# Nanobody mutations against a GIY-YIG nuclease family protein

The binder covers a patch of strands, adjoining loops and one helix on a GIY-YIG nuclease family protein from Alphaproteobacteria. It is a nanobody, and its three binding loops are called CDR1, CDR2 and CDR3. All structures and binding changes here come from a computational model, and none is measured.

Target sequence: MDRQERKAAVAAYKERKPAWGVYAIICAATGEAWVGSSLRVDTQKNRIWFELGLGKSPHAALQAAWNQHGGSVFRFEELERLREDFPELERDDELKKRQALWQSRLQASAV

Starting nanobody: QVQLQESGGGLVQPGGSLRLSCAASGTVSSLFRYGWYRQAPGKERELVASIFVTGSTYYAESVEGRFTISRDNVKNTLYLQMNSLKPEDTAMYYCRDYVSGSWGQGTQVTVSS

Numbering is sequential along each chain and follows no antibody scheme. In the starting model, CDR2 lies across the target's strands around I26 and E77. CDR1 and CDR3 reach the target's T30 and G31 and its helix around L106. Each variant is made from, and compared with, the best design so far, called the incumbent. All mutations are in the binder.

Variant 1. Carrying T57I and Y58I in CDR2, the binder is predicted to attach far less firmly. T57 only grazes target R75, while Y58 rests on target A28 and V73. The variant has no reliable pose. Losing the flat ring at 58 is a plausible cause, but the two mutations cannot be separated.

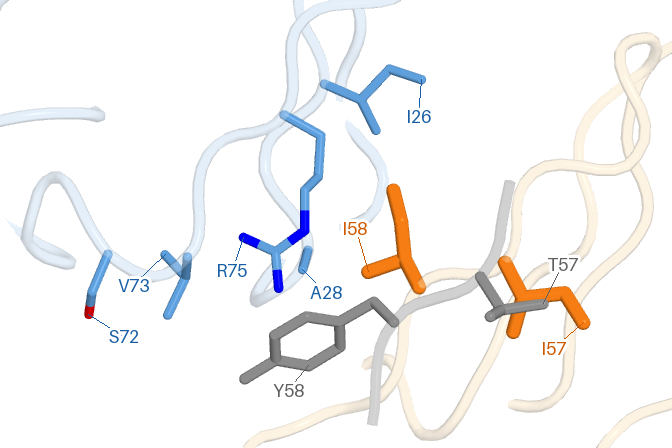
T57I and Y58I near target A28, V73 and R75, with old side chains gray, new ones orange and target residues blue. These views use one predicted model apiece and draw its polar contacts as dashes; the text goes by what most predictions agree on, which may be fewer bonds.

Variant 2. With Y58F in CDR2 and G101N in CDR3, the modelled interaction is reinforced. F58 keeps the contacts with target A28 and V73 and adds R75. A ring without its hydroxyl may sit better against these nonpolar groups and the arginine's hydrocarbon stem. Position 101 has no steady contact before or after, though an indirect effect is possible. Both mutations enter the incumbent.

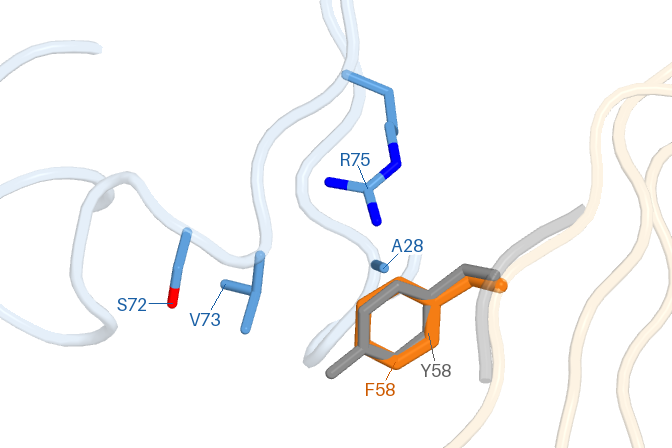
Y58F beside target A28, V73 and R75.

Variant 3. Against the incumbent, L31P in CDR1 with V99T in CDR3 is predicted to lose heavily on binding. L31 has no steady target contact, whereas V99 lies against target L106 and Q107. No dependable pose emerges. Proline restricts the backbone and could distort CDR1, but the more polar threonine may also contribute.

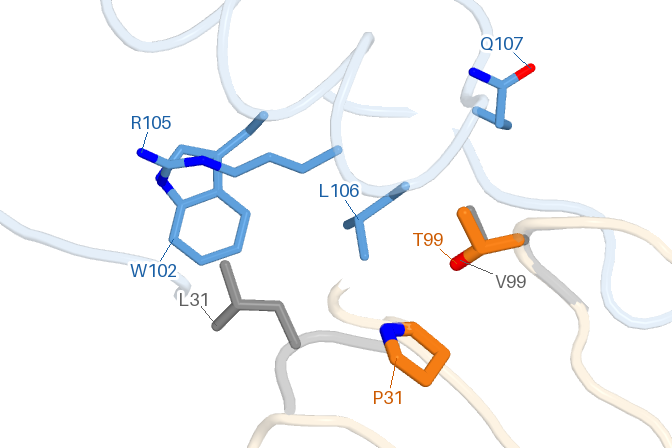
L31P and V99T laid onto the earlier design's pose, with target W102, R105, L106 and Q107.

Variant 4. The pair L31G and R96E greatly weakens predicted affinity. R96 in CDR3 donates a hydrogen bond to the backbone of target T30, a role that negatively charged glutamate cannot take over. Glycine may also loosen CDR1. The variant's placement is uncertain, so both explanations are tentative.

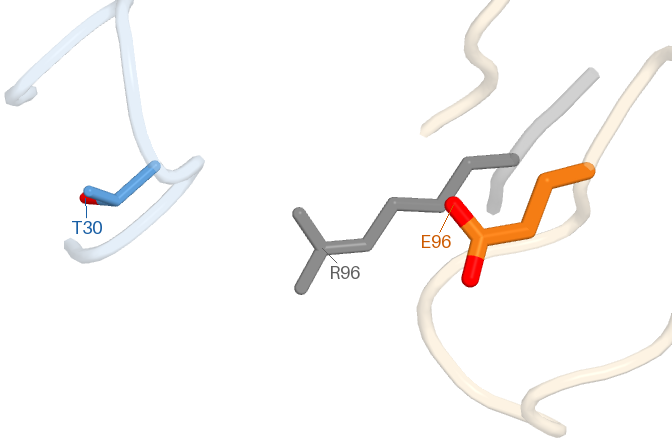
R96E beside target T30.

Variant 5. Carrying L31I and Y98D, the binder is expected to hold much less firmly. Y98 in CDR3 covers target G31, and aspartate swaps that broad ring for a short, charged group that is costly to bury. The model cannot place this variant with confidence, and a share for L31I is not excluded.

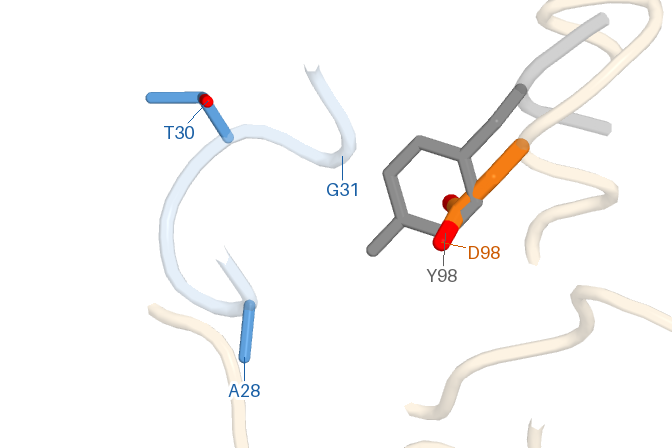
Y98D near target A28, T30 and G31.

Variant 6. Due to L31M and R33H in CDR1, the computed interaction is greatly reinforced. R33 hydrogen-bonds to the backbone of target G31, whereas H33 packs against that residue. Glycine has no side chain, so a compact ring may fit there better than a long, charged arginine. M31, like L31, makes no steady contact, and its share is unknown. Both mutations are carried forward.

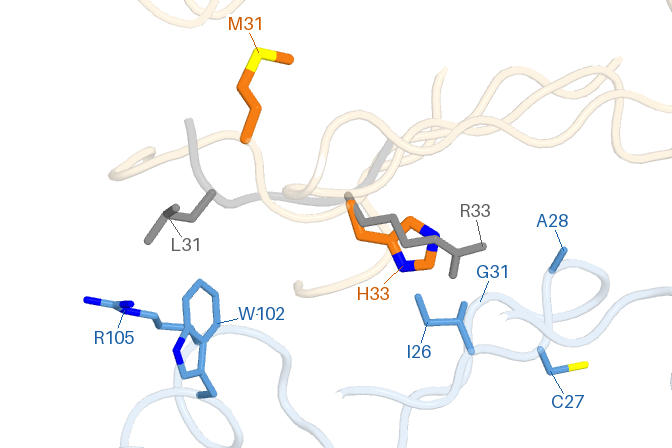
R33H and L31M with target I26, G31, W102 and R105.

Variant 7. T57S with V99Q likely loses to the incumbent on predicted binding. S57 brushes target R75, where T57 now has no steady contact. Q99 keeps valine's packing on target L106 and adds hydrogen bonds to the backbone of R105 and L106, while its own backbone bonds to Q107. These added contacts do not explain the loss.

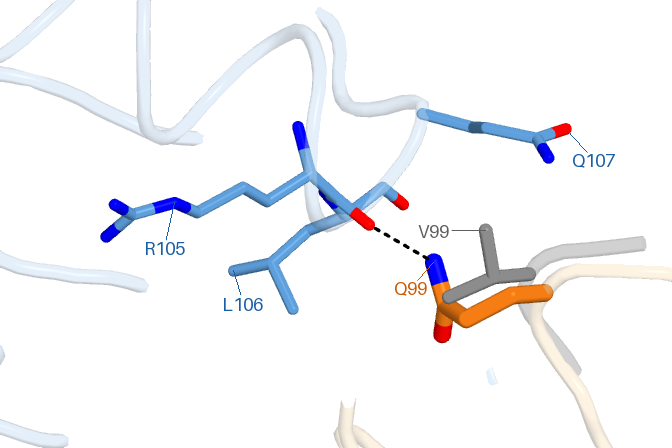
V99Q beside target R105, L106 and Q107.

Variant 8. Y98Q together with V99S improves predicted affinity. Q98 stays on target G31 but gives up the tyrosine's contact with T30. S99 drops valine's contact with target Q107, still touches L106, and hydrogen-bonds to the L106 backbone. A small hydroxyl may suit the exposed backbone at this helix end, although neither mutation is tested alone. The pair joins the incumbent.

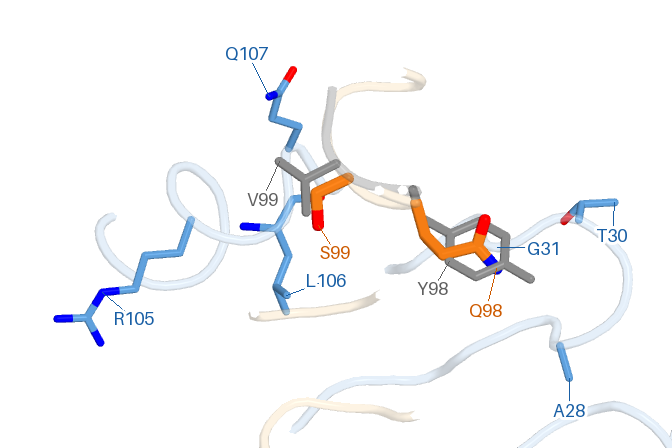
Y98Q and V99S with target T30, G31, L106 and Q107.

Variant 9. With F32R in CDR1 and F52L in CDR2, the modelled binder attaches far less firmly. F32 packs against target W102 and R105, but R32 only skims R105 and L106, perhaps repelled by the like charge. F52 spans target A24, I26, E77, L79 and L106, while L52 reaches just I26, R75 and E77. The S99 hydrogen bond also goes, and new contacts from binder M31, H33 and Y37 evidently do not compensate.

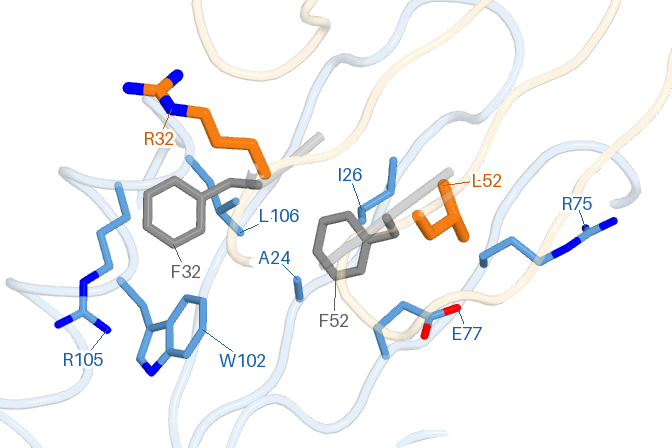
F32R and F52L with target I26, E77, W102 and R105.

Variant 10. F58Q and S99Q severely undermine the predicted interaction. The incumbent has a ring on target A28, V73 and R75 and a serine bonded to the L106 backbone. Flexible, polar glutamine is probably a poor substitute for the ring, but no trustworthy pose is available to show which site suffers.

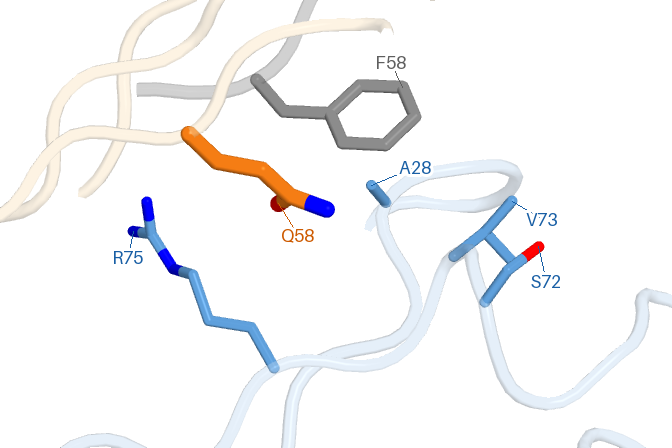
F58Q near target A28, V73 and R75.

Variant 11. Against the incumbent, F32Y with F58Y likely ties on computed binding. Y32 keeps the packing on target W102 and R105, adds L106 and hydrogen-bonds to R105. Y58 holds target A28 and R75 but loses V73. Either both hydroxyls are tolerated or a gain offsets a loss. The incumbent stays.

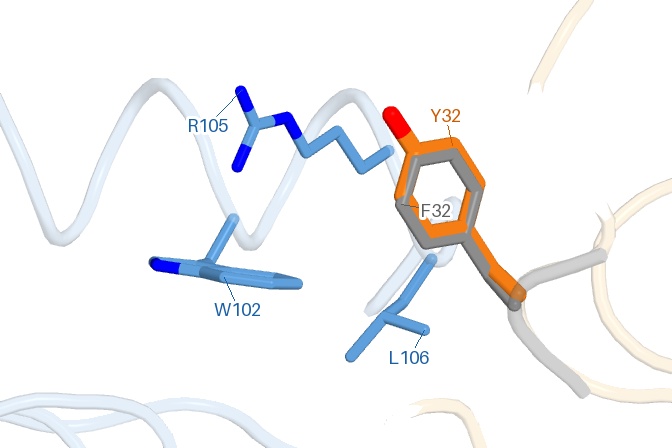
F32Y beside target W102, R105 and L106.

Variant 12. The combination of F32L and H33L sharply weakens predicted affinity. L33 touches target G31 as histidine does, but L32 leaves W102 and R105 and finds no steady partner. Binder F52 also loses target A24, and S99 lets go of L106. This suggests that hydrophobicity alone cannot replace the ring at 32, though H33L may contribute.

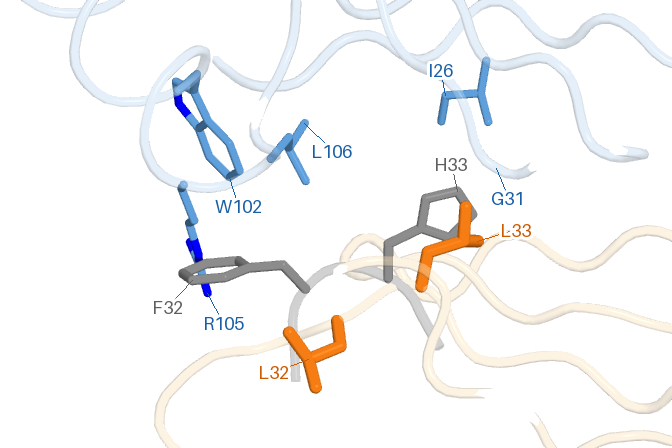
F32L and H33L with target G31, W102 and R105.

Variant 13. Carrying F32W and T54R, the binder is expected to attach much less firmly. W32 moves off target W102 and R105 onto L106. In CDR2, T54 hydrogen-bonds to target E77, whereas R54 bonds through its backbone and lies against E77 and L79, with no salt bridge evident. Binder H33 loses G31, and F52 trades A24 and L79 for R75, to which T57 gains a backbone bond. The bulkier side chains seem to shift the whole fit.

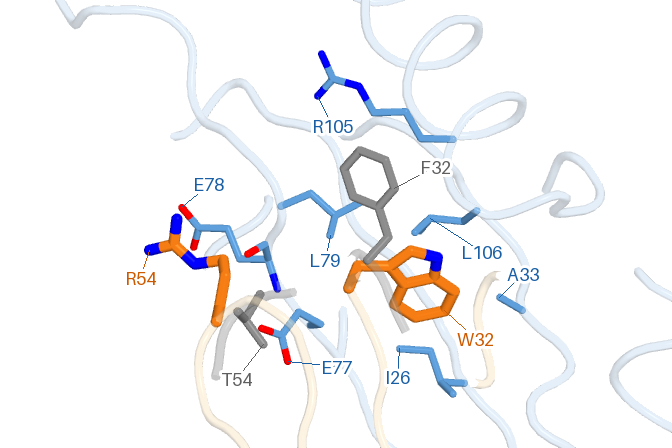
F32W and T54R with target E77, L79, R105 and L106.

Variant 14. Due to F52W and S99N, the modelled interaction is badly undermined. Of the phenylalanine's partners, W52 retains only target I26, so the larger ring may not fit. N99 loses the serine's hydrogen bond and scarcely reaches target L106 and Q107. Binder F32 also leaves the helix, although T57 gains a backbone bond to target R75.

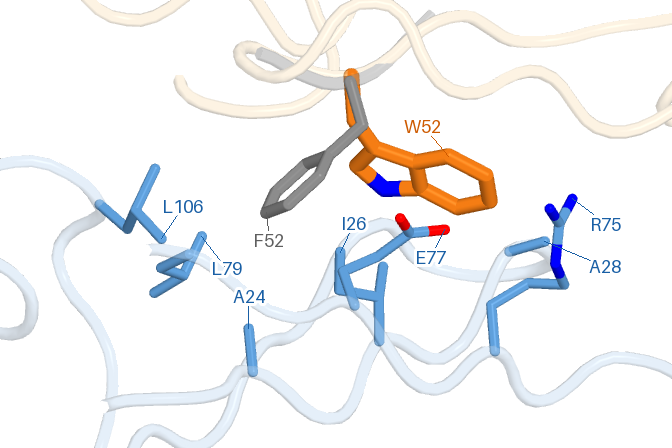
F52W among target A24, I26, E77, L79 and L106.

Variant 15. S56D with S99R is predicted to lose to the incumbent by a wide margin. S56 in CDR2 hydrogen-bonds to target E77, and aspartate would put like charges together there. R99 would bring bulk and positive charge near target R105, where serine bonds to L106. Both are plausible penalties, but the pose is too uncertain to confirm either.

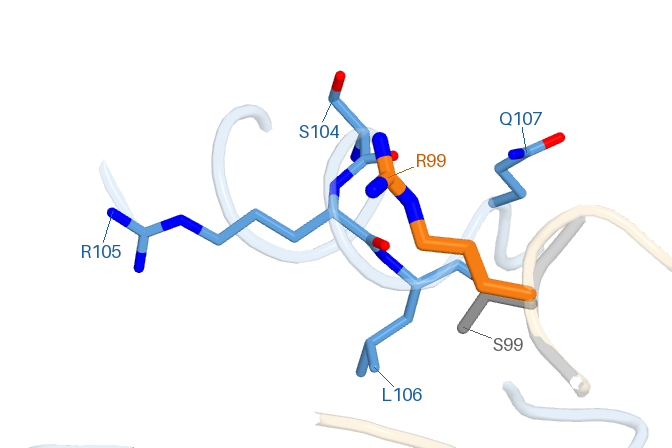
S99R laid onto the earlier design's pose, near target R105, L106 and Q107.

Variant 16. F32I paired with F58Y weakens predicted affinity. Y58 keeps the ring's contacts with target A28, V73 and R75, while I32 exchanges W102 and R105 for L106. The binder's F52 contact with A24 and its S99 hydrogen bond both disappear. Variant 11 also carries F58Y and ties, which points to isoleucine being poorer than an aromatic ring at 32.

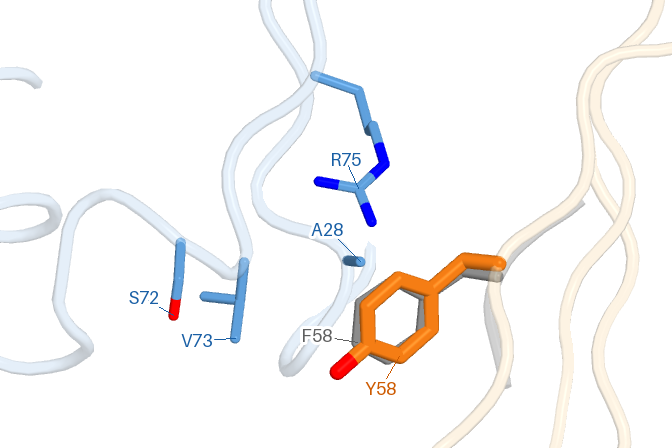
F58Y beside target A28, V73 and R75.

Variant 17. With F52V and S99M, the binder is predicted to hold far less firmly. V52 touches target I26 and E77 but loses A24, L79 and L106, probably because it is too short to bridge strands and helix. M99 lies against target L106 and Q107 without the serine's hydrogen bond. Either loss could matter.

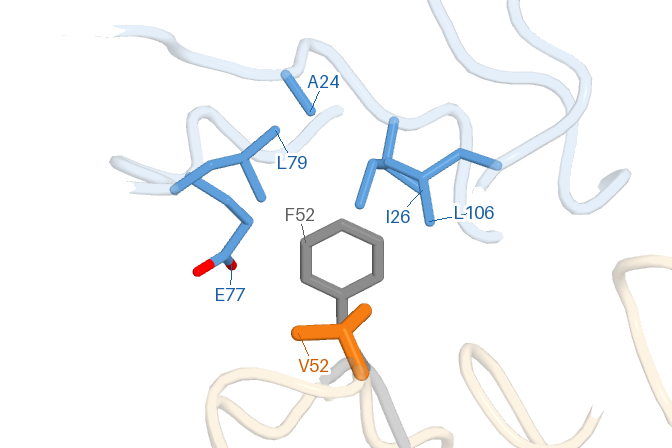
F52V among target A24, I26, E77, L79 and L106.

Variant 18. T54A and S99T undermine the computed interaction. A54 still touches target E77 and bonds to it through the backbone, but has no hydroxyl to offer. T99 packs on target L106 and Q107, replacing the serine's bond to L106 with one from its own backbone to Q107. Binder H33 shifts from G31 to I26 and L106, and F52 trades A24 and E77 for A28. Small changes thus appear to unsettle neighbouring contacts.

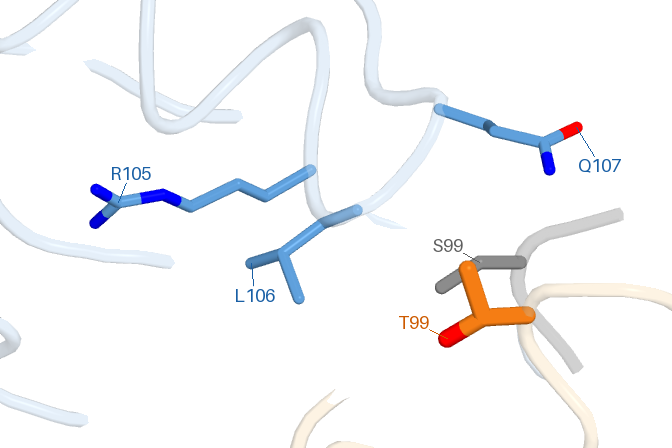
S99T beside target R105, L106 and Q107.

The best design overall is variant 8, which carries L31M, R33H, Y58F, Y98Q, V99S and G101N. Its modelled interface is confident, and it is predicted to bind far better than the starting nanobody.

Final nanobody: QVQLQESGGGLVQPGGSLRLSCAASGTVSSMFHYGWYRQAPGKERELVASIFVTGSTFYAESVEGRFTISRDNVKNTLYLQMNSLKPEDTAMYYCRDQSSNSWGQGTQVTVSS

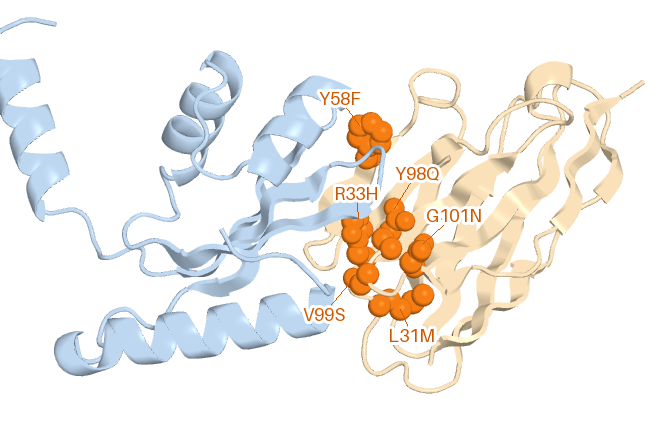
The whole final complex, with the target pale blue, the binder pale orange and side chains that differ from the start as orange spheres.

## What the predictions favor

Because mutations come in pairs, these preferences are inferences. The predictions favor aromatic rings at three binder positions. Phenylalanine at 52 bridges the target's strands and L106, and variants with smaller or larger residues there fare much worse. Phenylalanine or tyrosine suits 32, against target W102 and R105, and also 58, over target A28 and R75. Binder V53 on target W102 and framework L47 on target A28 add packing but are untested.

Around these, the predictions favor small hydroxyl side chains at binder 54 and 56 for target E77, serine at 99 for the L106 backbone, and arginine at 96 for the T30 backbone. Histidine at 33 and glutamine at 98 cover target G31 in the best design.

The models disfavor aliphatic residues, arginine or tryptophan at binder 32, loss of the ring at 58, acids at 56, 96 or 98, and enlarging the serine at 99. Extra hydrogen bonds alone do not guarantee better predicted binding.